# Designing a minibinder against a Staphylococcaceae isochorismatase-like protein

The target is an isochorismatase-like domain-containing protein from Staphylococcaceae.

Target sequence: MLIAIDLQNDIFDENGTGYAESTKEVRDGIEARIRQAIDEGESVLYTRNLYPEFEQEKRSLESIRFDEEIFPQFRQLLEDHGDEYVKTFYGIPPEEARKIQKKYGDEVETNRTVEFVGAETNVCVLANIMVIQNIFPQADITLNKDLSASTDRALHDKTIDVLSNMNVFIIGKGGK

Starting binder sequence: LYPVRAIMALQGSEEDKRRQRHALMREYEEMLRNPEGLSEHEIAAVKIGLRLAQQIDRGEIEITRR

Backbone model:
Amino acid sequence: MLIAIDLQNDIFDENGTGYAESTKEVRDGIEARIRQAIDEGESVLYTRNLYPEFEQEKRSLESIRFDEEIFPQFRQLLEDHGDEYVKTFYGIPPEEARKIQKKYGDEVETNRTVEFVGAETNVCVLANIMVIQNIFPQADITLNKDLSASTDRALHDKTIDVLSNMNVFIIGKGGK
Amino acid sequence: LYPVRAIMALQGSEEDKRRQRHALMREYEEMLRNPEGLSEHEIAAVKIGLRLAQQIDRGEIEITRR
């Protein structure tokens, strides 16, 4: 199972409100990983973060809609092959997590592999690793550190260290 | 059948891990040549495990866990 976190214009587009320049370094590898999951018959899940109503009162609707859109590089792949889960805070909400548990429980019991990619490493990626650990305690949780982005490199690296002590396998290139 | 776990849990020297990894790769290749009795999810897990083993063997990725 591949889980892609918040592959949206907010973080990935240079005009996005939360733009992380480090997404330039990971986006091509993330696309390749999604295509590989499809070719291998691996289930692809993805989150879409929507701004809550109290944020909508503070910002233009045009800016909000742009930020919420899936980044063009991933859009067709995720629409054609992915299963979307909506959230308004850092973690997938309990109702959506229960839907994942019901739909994918037999798959995860069989192959047990869950890999995370996306953004931000120290925020939504971290949060949703915890959500998935709770619904699939038997799963082999993996974070691909070279396919995870953050606005803060130091917090990214610290989060990798924390997760490696929380029964999470870290994969990626050594030294980079 | 936990192909990814088996690759990630290898222990010993780098030489011992490489030898064990190559043995698992041969096993996974055989399972994919003769997939009778494997479910779709099991076949996908073996493909993922084989690909991961190949990437590690080529030095394209490393696995770390404390």

All structures here are computed models, and the effects on binding are estimates drawn from them that no experiment has tested.

1. Our model estimates that E62Y/R66M leaves binding about where it is. Binder position 62 lies in a short strand whose backbone hydrogen-bonds to target G172. Tyrosine keeps that bond, adds one to target K145, and lies against G172, K173 and K176. At the binder's C-terminus, methionine still touches target S164 but gives up the backbone bond to it and the contact with N165. Gains at one position may offset losses at the other, or both may matter little. The starting design remains the current lead.

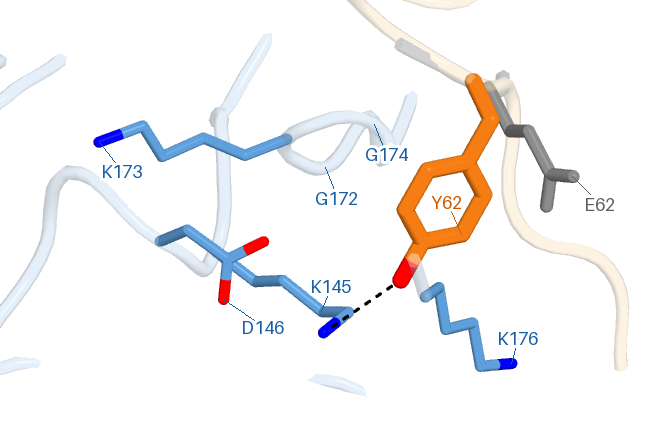
E62Y near target K145, G172, K173 and K176, with the old side chain in gray, the new one in orange and target residues in blue. Throughout, dashed lines are the polar contacts of just the one model drawn; the text follows the consensus of the predictions, so the two can differ.

2. What E29R produces, in the prediction, is essentially unaltered binding. The position is in the binder's second helix, and neither glutamate nor arginine makes a steady contact with the target. The charge reversal presumably goes unnoticed because it lies away from the interface, and it is not kept.

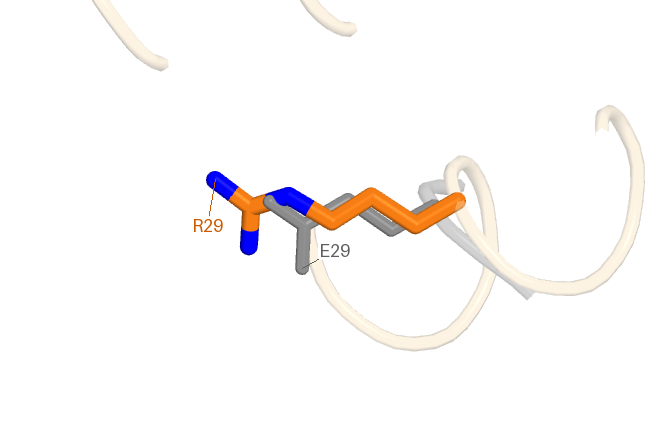
E29R, with no target residue close enough to be drawn.

3. The E62D mutant is predicted to bind more weakly than the current lead. Aspartate preserves the backbone bond to target G172 and even adds a hydrogen bond to the backbone of G174. Nearby, however, binder I63 loses target I171 and binder R65 loses its packing against N167, while M8 in the first helix leaves target T142. Aspartate is a poorer strand former than glutamate or tyrosine, so it may seat this segment less well. Glutamate stays.

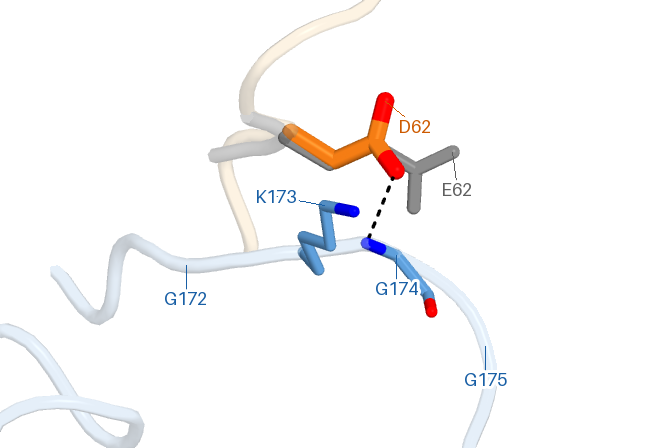
E62D beside target G172, K173, G174 and G175.

4. If A44S is introduced, binding is expected to improve. The alanine, in the binder's third helix, only grazes target E40 and G41, where a target helix ends in a loop. Serine hydrogen-bonds to the backbone of both and rests against G41. Binder I48 also gains contact with target E40 and binder R5 with R112, though M8 loses T142. The likely benefit is that a small hydroxyl satisfies exposed backbone groups with almost no added bulk. This mutant becomes the current lead.

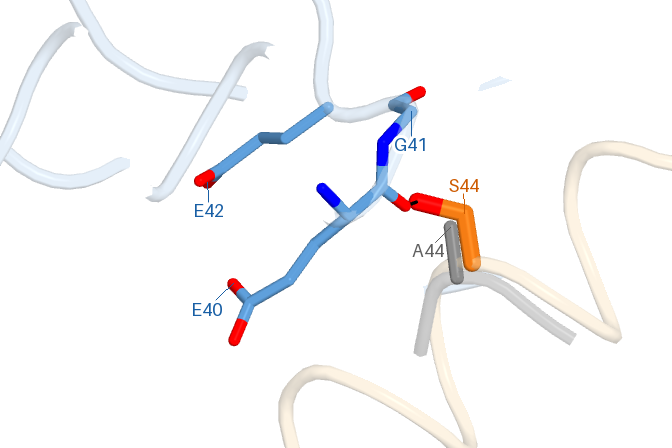
A44S next to target E40, G41 and E42.

5. The modeled complex suggests that E42D loosens binding relative to the current lead. The binder's glutamate, also in the third helix, lies against target T110, which the shorter aspartate hardly reaches. Binder M8 regains target T142, but that does not make up the difference. Since the charge is unchanged, the cost probably comes from giving up an existing contact, or from aspartate's lower helix propensity. The edit is dropped.

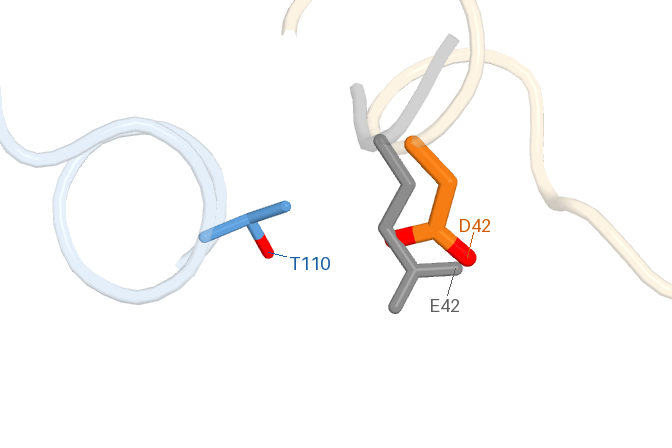
E42D opposite target T110.

6. Our model estimates that R5Y/H41E greatly diminishes binding. In the first helix, binder R5 forms a salt bridge with target D140 and a hydrogen bond to the backbone of Q138, although it sits close to the like-charged R112. Tyrosine lies against D140 and F169 but makes neither polar interaction, and binder Y2 loses its hydrogen bond to target R112. In the third helix, glutamate touches target E107 and T110 as histidine does, but puts an acid beside an acid. Either edit could plausibly do the damage, and neither is kept.

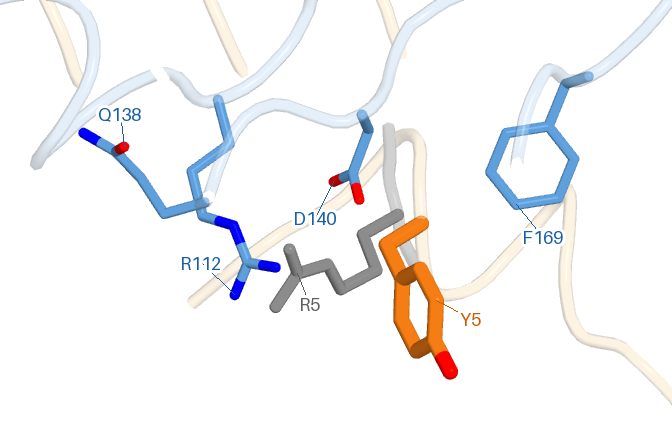
R5Y among target R112, Q138, D140 and F169.

7. What A45M/R66K produces is much weaker predicted binding. In the current lead, binder A45 sits against target N111, and binder R66 against S164 and N165. The model cannot place the mutant with confidence, so there are no new contacts to interpret. Methionine may be too large for the space the alanine occupies, a tempting reading because position 66 accepts methionine in the first mutant. Lysine there cannot be excluded as the cause, and both edits are discarded.

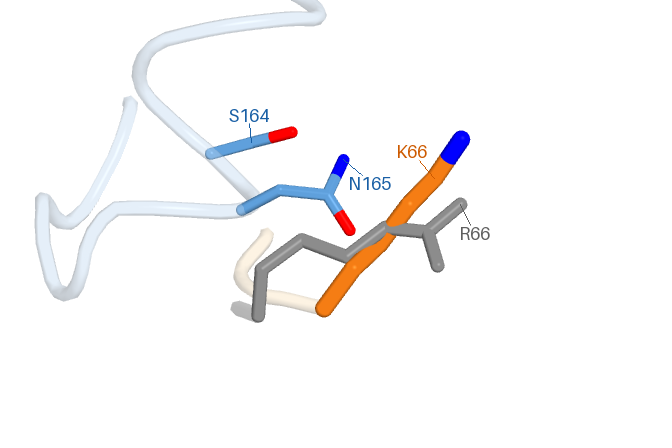
R66K with target S164 and N165.

8. The L1F/S44E mutant is predicted to bind far more weakly than the current lead. At the binder's N-terminus, phenylalanine only brushes target T110, just as leucine does. Glutamate at 44 trades serine's hydrogen bonds to the backbone of target E40 and G41 for bonds to N111 and the backbone of E42 and S43, and it comes close to the like-charged E107. Binder K47 and I48 both lose target E40, and binder R66 loses its packing on S164. I suspect the long, acidic side chain displaces the helix from this acidic patch, although L1F is not tested separately. Neither edit goes forward.

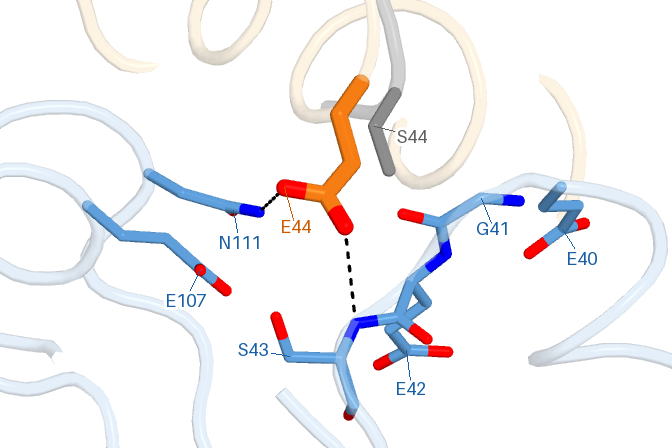
S44E surrounded by target E40, G41, E42, S43, E107 and N111.

9. If R5K/E42K/R65K is introduced, the predicted result is better binding. Binder K5 still touches target D140 and no longer crowds R112, but in this model it lacks arginine's salt bridge and bond to Q138. Binder K42 keeps the contact with target T110 and adds a hydrogen bond to its backbone. Position 65 has no steady contact before or after. Elsewhere, binder M8 gains target I171 and binder T64 packs against I170, while binder R51 loses its bond to Q36 and binder I61 and I63 lose some packing. Less repulsion from target R112 and one less acid near target E107 could both help, but no edit can be credited alone. All three are carried into the new current lead.

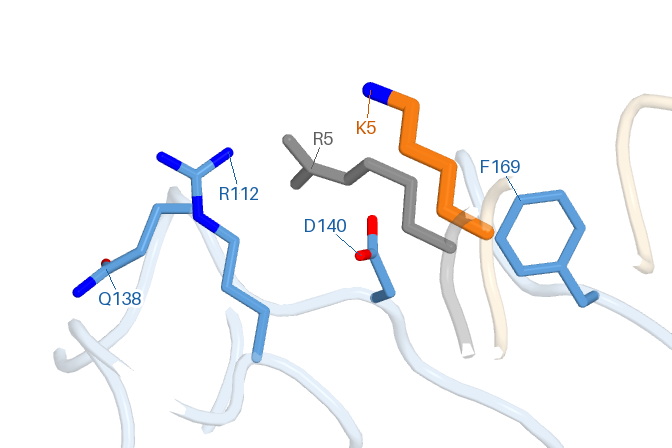
R5K with target R112, Q138, D140 and F169.

10. The modeled complex suggests that Y2H/K65R loosens binding substantially. Histidine, in the binder's N-terminal loop, both touches and hydrogen-bonds to target R112, as tyrosine does. Arginine at 65 gains a hydrogen bond to target N167 and contact with F169, and binder I63 and R51 recover earlier interactions. Against that, binder M8 loses target I171, binder K42 loses its bond to T110, and binder E60 loses a backbone bond to G174. This mixed exchange does not explain so large a drop. The current lead is unchanged.

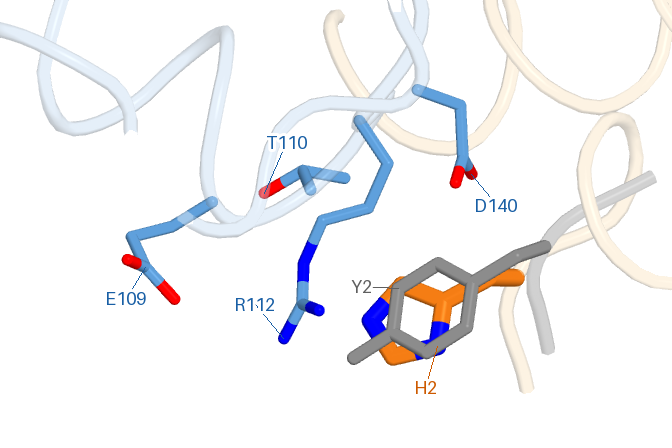
Y2H near target E109, T110, R112 and D140.

11. Our model estimates that V4N sharply diminishes binding. Binder V4, in the first helix, rests against target T113. Asparagine keeps that contact and adds a hydrogen bond to it, and binder K5 gains a salt bridge with target D140. Yet the contacts of binder M8, K42 and E60 that vanish in the previous mutant vanish here too. The site probably prefers a nonpolar group, since a partly buried amide must shed water and a hydrogen bond may not repay that cost. Valine stays.

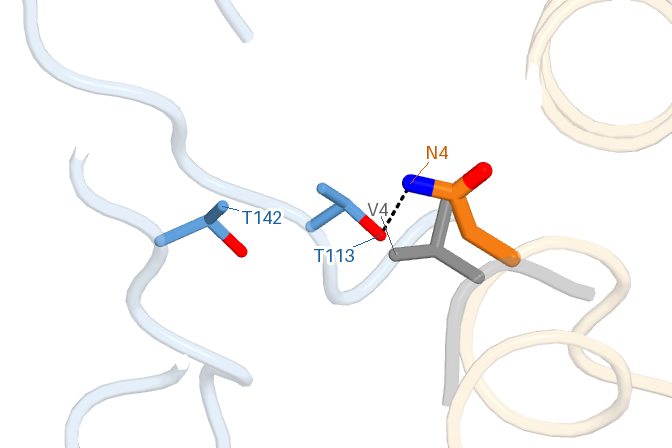
V4N beside target T113 and T142.

12. What Y2H/L10M produces, according to the model, is tighter binding. Histidine still lies against target R112, but its hydrogen bond now goes to D140. Binder L1 forms backbone hydrogen bonds with target T110 and R112, and binder V4 shifts from T113 to F169, while binder M8 loses I171 and binder K42 its bond to T110. Position 10 has no steady target contact as leucine or methionine. The N-terminus appears to settle into a better position, but Y2H also occurs in the much poorer tenth mutant, so its effect may depend on context, or L10M may act indirectly. Both edits join the current lead.

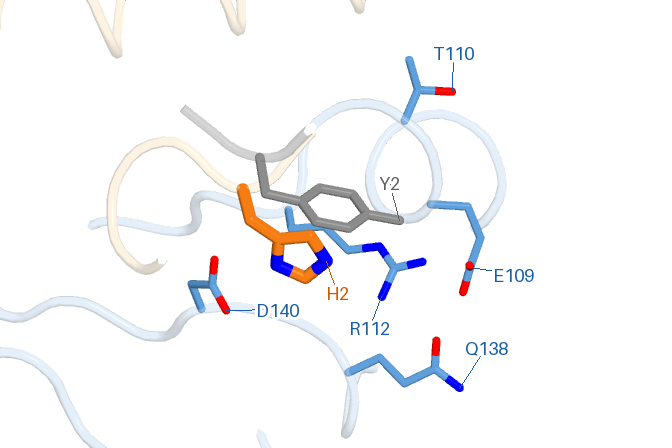
Y2H with target E109, T110, R112, Q138 and D140.

13. The K42D/K65R mutant is predicted to bind about as well as the current lead. Binder K42 by now only skims target T110, as does the aspartate, which may be why shortening this side chain seems cheaper than in the fifth mutant. Binder K65 now hydrogen-bonds to target N167 and lies along N167, V168 and F169, and arginine does the same. Neither edit is adopted.

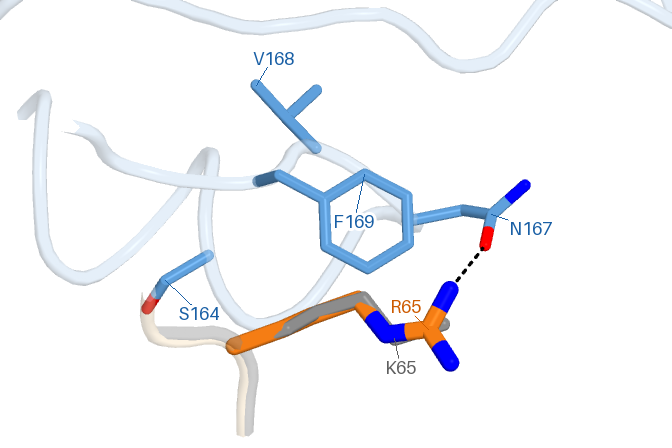
K65R alongside target S164, N167, V168 and F169.

14. If E40K/K65R is introduced, no real change in binding is expected. The binder's position 40, in the third helix, has no steady target contact with either charge. Arginine at 65 again reproduces lysine's interactions with target N167, V168 and F169. The two basic residues look interchangeable in this background, which makes K65R alone an unconvincing explanation for the tenth mutant. The current lead stands.

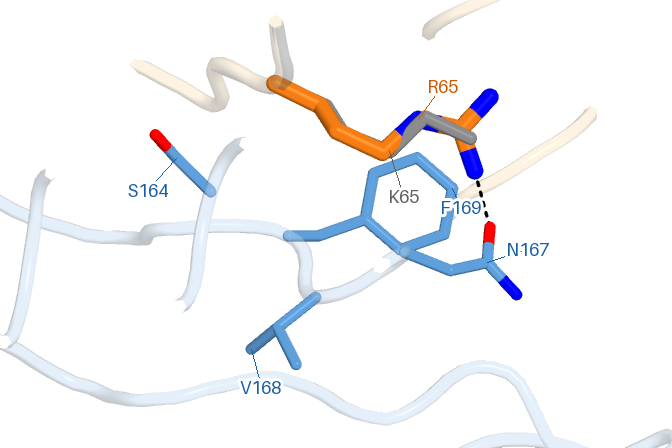
K65R near target S164, N167, V168 and F169.

15. The modeled complex suggests that V4A loosens binding. Binder V4 sits against target F169, whereas alanine loses that contact and only just reaches T113. Binder L1 also loses its backbone bonds to target T110 and R112, and binder H2 its bond to D140. Added packing by binder K42, S44 and I48 in the third helix does not compensate. Together with V4N, this suggests that the position needs nonpolar bulk, perhaps to hold the N-terminus in place. The edit is not kept.

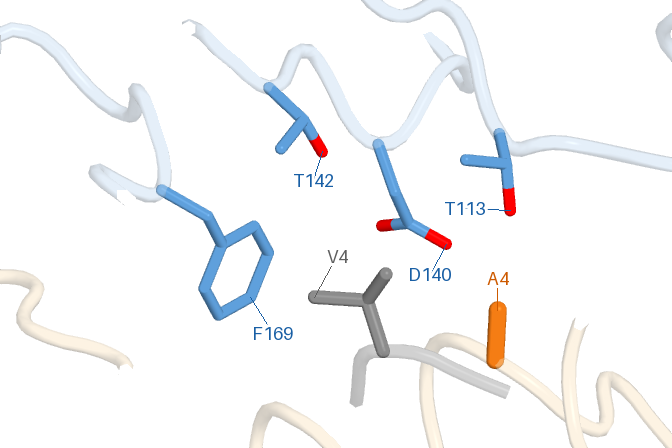
V4A facing target T113, D140, T142 and F169.

The best design overall is the twelfth mutant, which carries Y2H/R5K/L10M/E42K/A44S/R65K relative to the start. It is predicted to bind far better than the starting design, and its interface is modeled with confidence.

Final binder sequence: LHPVKAIMAMQGSEEDKRRQRHALMREYEEMLRNPEGLSEHKISAVKIGLRLAQQIDRGEIEITKR

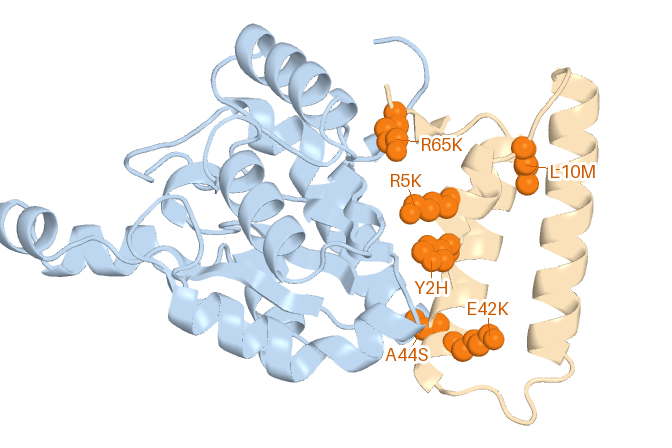
The whole final complex, with the target in pale blue, the binder in pale orange and the side chains that differ from the start as orange spheres.

The predictions favor a binder that covers target F169 with nonpolar side chains, here V4, M8 and I63. Valine at position 4 does better than either a smaller or a polar residue. Beside this cluster, binder H2 and K5 engage target D140, while the backbone of L1 bonds to target T110 and R112. The support for histidine and lysine comes only from combined edits.

Along the third helix, the models favor a small hydrogen-bonding residue at 44, where serine reaches the backbone of target E40, G41 and E42. This is the only gain traced to a single edit. Binder A45 against target N111 is probably best left small. Binder K47 and R51 supply positive charge at target E40, and I48 packs against target E42, though none of these three is varied.

At the C-terminus, the models favor keeping the backbone bonds from binder E62, T64 and R66 to target G172, I170 and S164. Lysine or arginine at 65 can lie along target N167 to F169, and R66 forms a salt bridge with D161. Aspartate at 62 is disfavored. Acids at binder 41 or 44 near target E107, tyrosine at 5 and methionine at 45 are all worth avoiding, though each is tested only with another edit. Charge reversals at binder 29 and 40, which make no steady contact, appear to offer little, and an extra hydrogen bond does not reliably improve predicted binding when the surrounding contacts are lost.